Student: What surface does this antibody Fv cover on its target, an acyl carrier protein from Pseudonocardiaceae?
Target: MTREDLSAAVVEELAAELTLGEHQVADTDELTGLPGSGSVQLLRVAARLERRFDIEFSDQGLFEAKTVGELTALVAEGLSVRGGA
Starting binder: VH: EVQLQQSGAELVKPGASVKLSCTASGFTIEDTFMHWVKQRPEKGLEWIGRISPFFNRIKYDPKFQDKATITADTSSNTAYLQLSSLTSEDTAVYYCAGVDLEGKQYWGQGTTLTVSS VL: DIQMTQSPASLSASVGETVTITCRASGNIDNMLAWYQQKQGKSPQLLVYNAKKLRDGVPSRFSGSGSGTQYSLKINSLQPEDFGSYYCQHADENTRTFGGGTKLEIK

Computed backbone of the complex, before any changes:
Amino acid sequence: MTREDLSAAVVEELAAELTLGEHQVADTDELTGLPGSGSVQLLRVAARLERRFDIEFSDQGLFEAKTVGELTALVAEGLSVRGGA
Amino acid sequence: EVQLQQSGAELVKPGASVKLSCTASGFTIEDTFMHWVKQRPEKGLEWIGRISPFFNRIKYDPKFQDKATITADTSSNTAYLQLSSLTSEDTAVYYCAGVDLEGKQYWGQGTTLTVSS
Amino acid sequence: DIQMTQSPASLSASVGETVTITCRASGNIDNMLAWYQQKQGKSPQLLVYNAKKLRDGVPSRFSGSGSGTQYSLKINSLQPEDFGSYYCQHADENTRTFGGGTKLEIK
């Protein structure tokens, strides 16, 4: 799995939850600025990502992630925790 | 063949600095998290920190915040650990480890650092 | 931050015995716990992740258990290649904390 595959998966989950085309979601977009976004929708996306990748987000991590790219980084960090080291 | 090759043993004086290297072959460090781990003789393992070159994110254990600097050079596929103001407490074996986005781990062979007058 | 207390610090056992090593976390870690084996002169190797999941290629005589703050690694029918040091590790997106280690020696 590459970083591009991971970014595509995050965009896919956001687009599905918010009923957007994937081309409407860019890495630099603010999560709260996406059409249809709200606290409930974003928490649902987080939960879907947790299930999809078998990871757990911290509350602090979710608070700190403001853009699509930062959410992707948080998923990658969750996968890194699962591998240890 | 996938491996992490670490730089050779170092013997340095107290007060100096040292920069240890960890070069990957068979995969790119850009798509990994590169970790550094310390082990003193007859002591346990201590996590120093990690870098994600793709996400440009670095994290340190608070105990190492003012001791260690972790960097990476994706063009040479190499991660670095710099240790400053060396004391006898820095005498240890230092391991690098890479964790890919599938959770697979790759460990370097370790570098022995000896800080002695 | 989370502290990991591992016990025992050392353990002597014979081939064929069953041993158990424990780790206690200072707070709930929600199974975010790994077990590592380190043989003398070698780098650490991951055995168990997410408290209970064996890494591919790890013999089934190893098992992880626990939840919340209490976790254990059990080695059934100890083999000569199992002697060495064992470490638990709590990991989250920010930090990793190793337990103090257990040296498992042949009796």

Tutor: Mainly the target's last helix and tail, from T72 to A85, plus its N-terminus around R3 and a loop near S58. Numbering is sequential along each chain. Every structure and outcome here comes from a prediction model, and none is a laboratory measurement.

Student: The starting design is our first parent. Is binding lost with heavy-chain F33W/F54E?

Tutor: Yes, predicted binding declines. In the parent, F33 in CDR-H1 rests on target A76, E77 and S80, and F54 in CDR-H2 lies against target R3. The mutant has no reliable pose. Tryptophan may crowd the helix, but either mutation could be responsible.

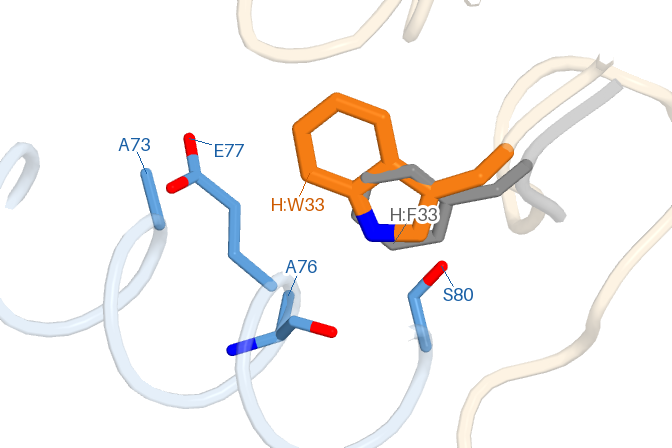
Heavy-chain F33W near target A73, A76, E77 and S80, with the old side chain gray, the new one orange and the target's residues blue. Throughout, dashed lines are the polar contacts of just the one model drawn; only those that persist from model to model count as bonds in the text.

Student: Does heavy-chain F33K/R50T hurt or help?

Tutor: It hurts predicted binding, and the model cannot place the mutant confidently. The F33 ring goes, as does the salt bridge from R50 in CDR-H2 to target E77. Lysine's charge may be a poor substitute for both.

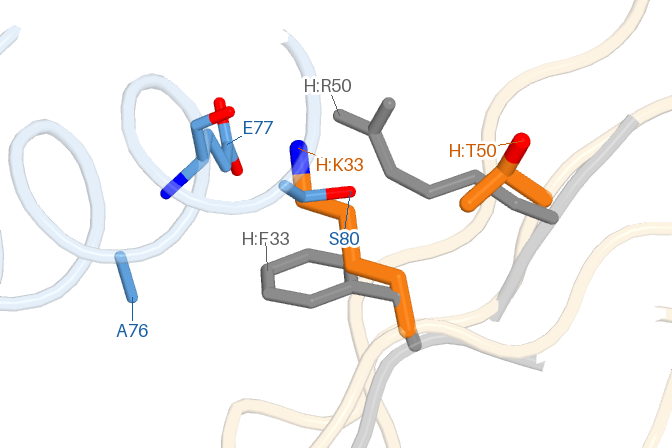
Heavy-chain F33K/R50T, laid onto the parent's pose, with target A76, E77 and S80.

Student: Does heavy-chain V99Y/light-chain D92Y improve binding?

Tutor: No, the prediction is worse, with no dependable pose. V99 in CDR-H3 sits against target G83, while D92 in CDR-L3 only grazes target V81. Glycine lets a partner come close to the backbone, so tyrosine at 99 may lack room.

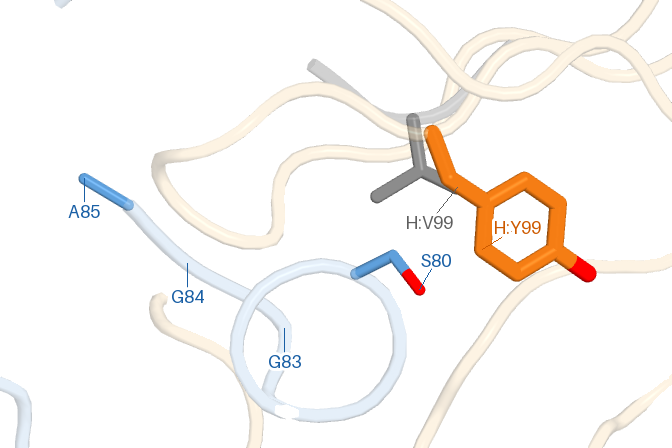
Heavy-chain V99Y with target S80, G83, G84 and A85.

Student: True or false: with light-chain Y49F/A91L, the binder no longer binds as well as the parent.

Tutor: False; it is predicted to bind about as well. Framework F49 leans on target R82, and L91 in CDR-L3 reaches target V81 and G84, where the old residues made only glancing contact. The extra packing brings no clear gain, so the parent stays.

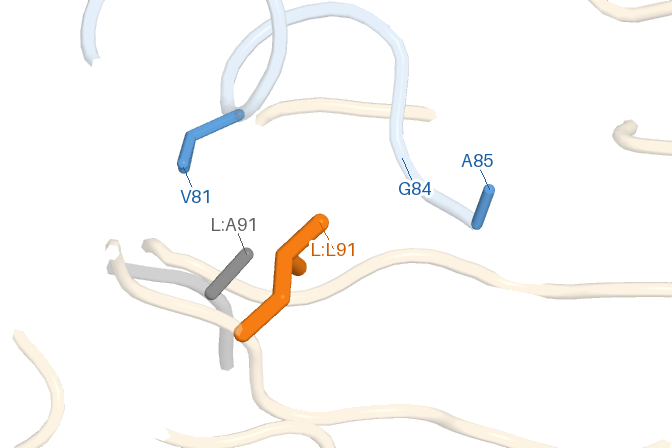
Light-chain A91L with target V81, G84 and A85.

Student: Is binding lost with heavy-chain F33S/F54E?

Tutor: No, it's preserved in the prediction. S33 trades the ring's packing for a hydrogen bond to target S80. E54 forms a salt bridge with target R3, but heavy-chain E30 loses its own. We keep the parent. Since F54E is tolerated here, tryptophan was probably the trouble in F33W/F54E.

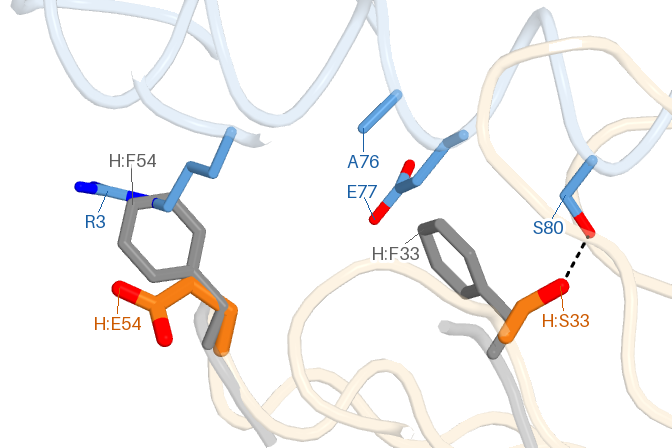
Heavy-chain F33S/F54E with target R3, A76, E77 and S80.

Student: Does heavy-chain L101F/light-chain A91V hurt or help?

Tutor: It helps predicted binding, and this mutant becomes the parent. F101 in CDR-H3 covers target T2, R3, L6 and A76 as leucine did, perhaps filling that space more fully. V91 adds nonpolar contact with target V81 and G84, and heavy-chain D31 gains a hydrogen bond to the target's R3 backbone. Neither mutation can take sole credit.

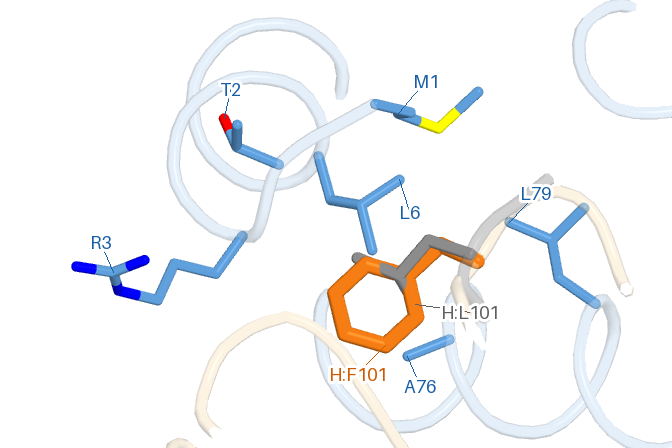
Heavy-chain L101F with target M1, T2, R3, L6, A76 and L79.

Student: Does heavy-chain D31H/R50S improve binding?

Tutor: No, it weakens predicted binding. H31 in CDR-H1 still touches target T2 but loses aspartate's salt bridge and backbone hydrogen bond to target R3. S50 gives up the bridge to target E77. Removing charge pairing in both places is a plausible cause.

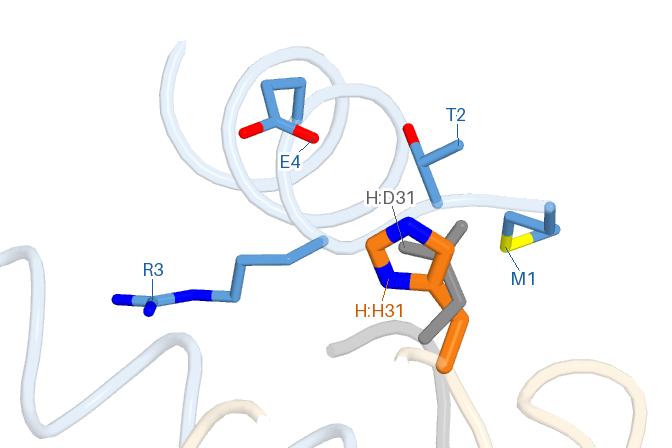
Heavy-chain D31H with target M1, T2, R3 and E4.

Student: True or false: heavy-chain F33D/light-chain E93Y binds less well than the parent.

Tutor: False; it is predicted to bind better, and we carry both mutations forward. E93 in CDR-L3 offered just a hydrogen bond to target S58. Y93 spreads across target F57, S58, L74, E77, G78 and V81, and hydrogen-bonds to the L74 and G78 backbone. Tyrosine suits such a site, being both aromatic and polar. D33 exchanges broader packing for a hydrogen bond to target S80, so either may contribute.

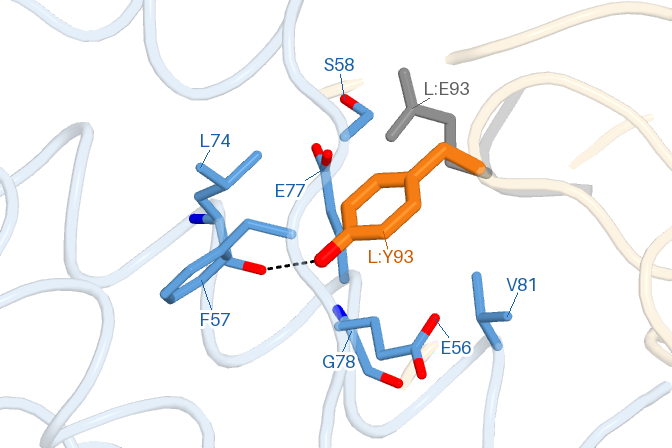
Light-chain E93Y with target E56, F57, S58, L74, E77, G78 and V81.

Student: Is binding lost with heavy-chain P53T/light-chain D92T?

Tutor: Yes, modelled binding declines, though their own contacts don't explain it. Position 53 in CDR-H2 has no lasting target contact either way, and 92 still only brushes target V81. Heavy-chain R50 and R57 lose some packing, and light-chain Y93 loses its bond to target G78, so the loops may have shifted.

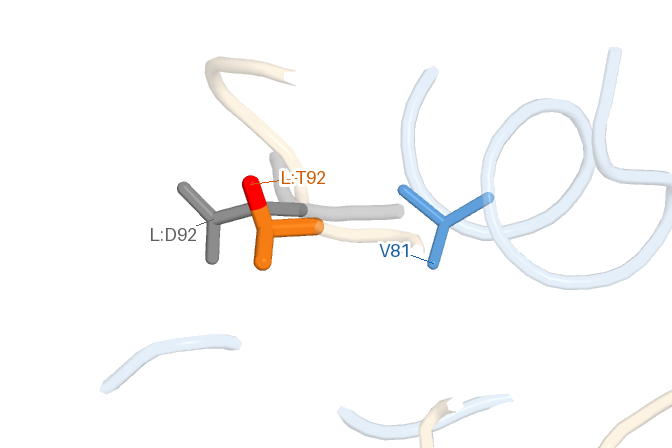
Light-chain D92T with target V81.

Student: Does heavy-chain R57I/light-chain Y93P hurt or help?

Tutor: It hurts, by the prediction. R57 in CDR-H2 lay on target A73 and paired with E77; isoleucine has no charge and hardly reaches A73. P93 keeps only target E77 and V81 from tyrosine's broad footprint. Either loss could matter.

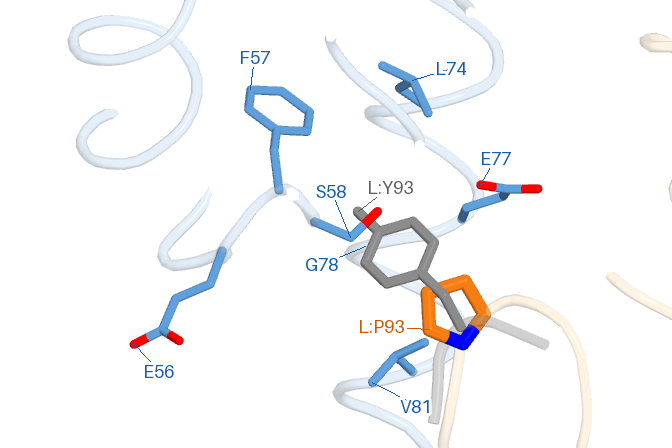
Light-chain Y93P with target E56, F57, S58, L74, E77, G78 and V81.

Student: Does heavy-chain F55M/V99T improve binding?

Tutor: No, computed binding is worse. F55 in CDR-H2 covered target T72, A73 and A76, small residues that leave room for a flat ring; methionine touches E77 instead. T99 still meets target G83 but brings a hydroxyl that may be costly to bury.

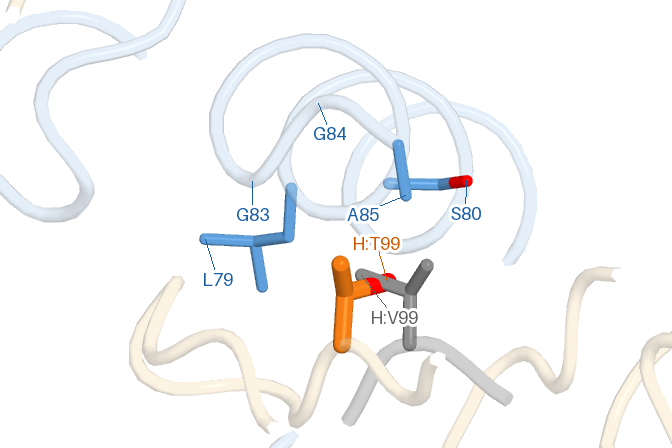
Heavy-chain V99T with target L79, S80, G83, G84 and A85.

Student: True or false: heavy-chain D31S/light-chain V91Y binds less well than the parent.

Tutor: True, predicted binding is far weaker, and no trustworthy pose emerges. Serine removes the charge that paired with target R3. Tyrosine may overfill the space by target V81 and G84, which accepted valine and leucine.

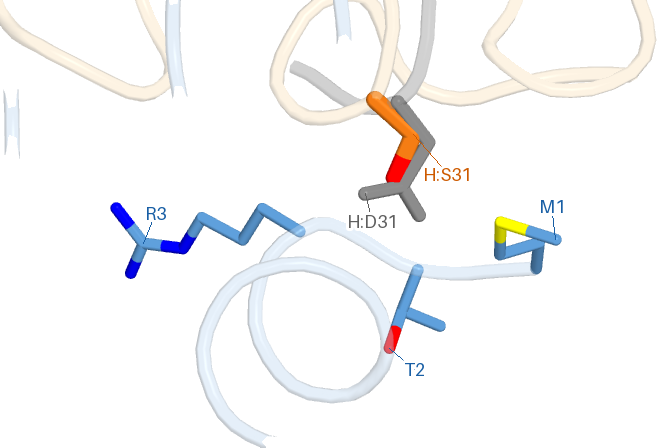
Heavy-chain D31S with target M1, T2 and R3.

Student: Is binding lost with heavy-chain S52L/Q105S?

Tutor: No, there is a large predicted gain, making this the parent. S52 in CDR-H2 had no steady contact, whereas leucine settles on target A73 and A76, a natural nonpolar match. S105 in CDR-H3 keeps glutamine's hydrogen bond to the target's G83 backbone, while heavy-chain W107 takes over packing on target A85. The gain comes even though heavy-chain D31 loses its salt bridge, and we can't divide it between the mutations.

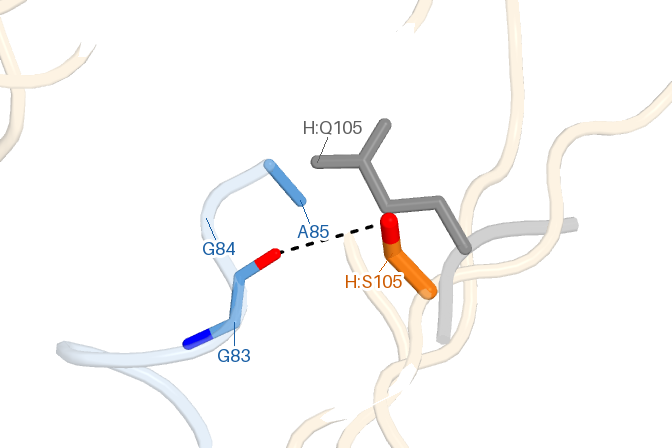
Heavy-chain Q105S with target G83, G84 and A85.

Student: Does heavy-chain V99Q/light-chain Y49E hurt or help?

Tutor: It hurts predicted binding badly. Q99 keeps valine's contacts with target S80 and G83 and adds a hydrogen bond to the S80 backbone, but heavy-chain H35 loses its bond to that residue. E49 scarcely meets target R82, on which tyrosine had come to rest. Opposite charges don't guarantee a salt bridge.

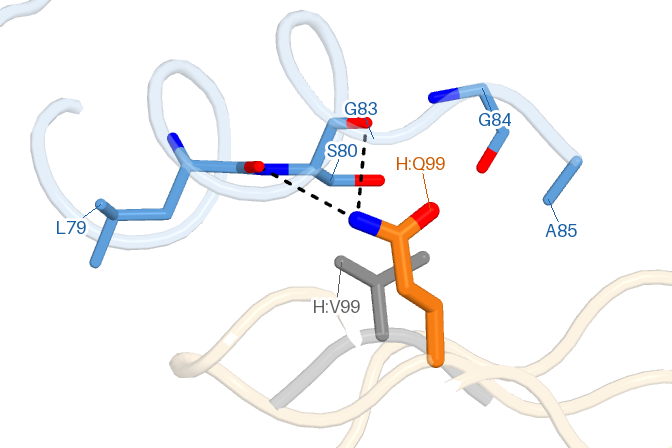
Heavy-chain V99Q with target L79, S80, G83, G84 and A85.

Student: Does heavy-chain E102R/light-chain Y93P improve binding?

Tutor: No, the prediction is roughly neutral, so the parent stays. R102 in CDR-H3 largely lets go of target M1 and loses a backbone hydrogen bond to R82, while P93 again keeps only target E77 and V81. New contacts from heavy-chain G103 and S105 to target G83 may compensate. Tyrosine at 93 therefore isn't indispensable, and R57I may have driven the earlier decline.

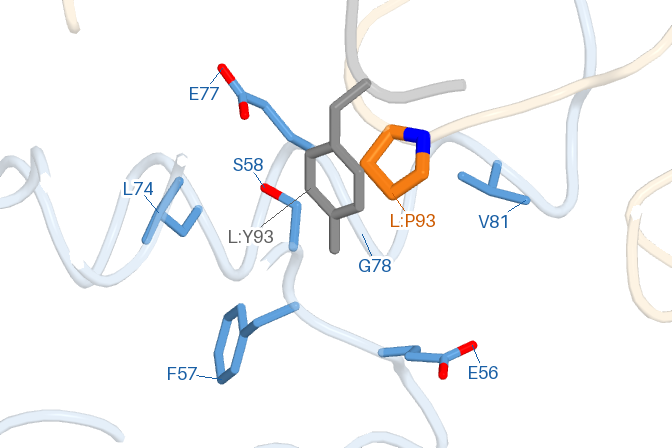
Light-chain Y93P with target E56, F57, S58, L74, E77, G78 and V81.

Student: Which design comes out best overall?

Tutor: The one carrying heavy-chain F33D/S52L/L101F/Q105S and light-chain A91V/E93Y. It has a confidently modelled interface and is predicted to bind far better than the start.
Final binder: VH: EVQLQQSGAELVKPGASVKLSCTASGFTIEDTDMHWVKQRPEKGLEWIGRILPFFNRIKYDPKFQDKATITADTSSNTAYLQLSSLTSEDTAVYYCAGVDFEGKSYWGQGTTLTVSS VL: DIQMTQSPASLSASVGETVTITCRASGNIDNMLAWYQQKQGKSPQLLVYNAKKLRDGVPSRFSGSGSGTQYSLKINSLQPEDFGSYYCQHVDYNTRTFGGGTKLEIK

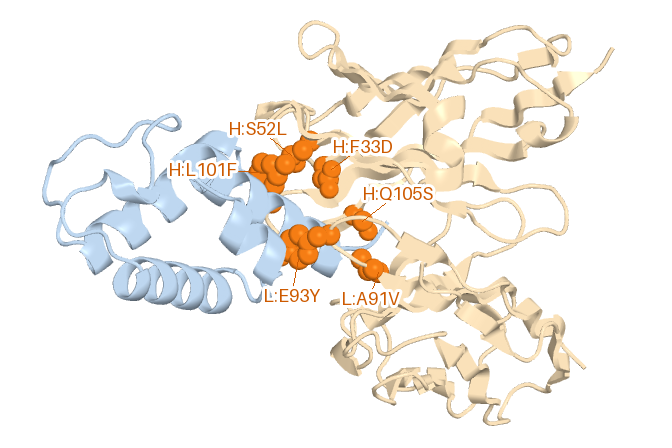
The whole final complex, with the target pale blue, the binder pale orange and side chains that differ from the start as orange spheres.

Student: So what does this target want from a binder?

Tutor: The predictions favor nonpolar cover for the target's last helix and N-terminus: heavy-chain L52 and F55 around target A73, heavy-chain F101 by target L6 and A76, and a modest aliphatic residue at light-chain 91 against target V81. Light-chain Y93 fits between the target's loop and helix, though it can be replaced in some settings.

They also favor heavy-chain R50 and R57 facing target E77, and acidic heavy-chain E30 and D31 near target R3. Small hydrogen-bonding side chains suit heavy-chain 33 and 105, beside target S80 and G83.

Mutants fare worse in the predictions with tryptophan or lysine at heavy-chain 33, tyrosine at light-chain 91, either arginine removed, or heavy-chain V99 swapped for something larger or more polar. Those changes all came paired with others, so treat them as likely things to avoid, with no single cause proven.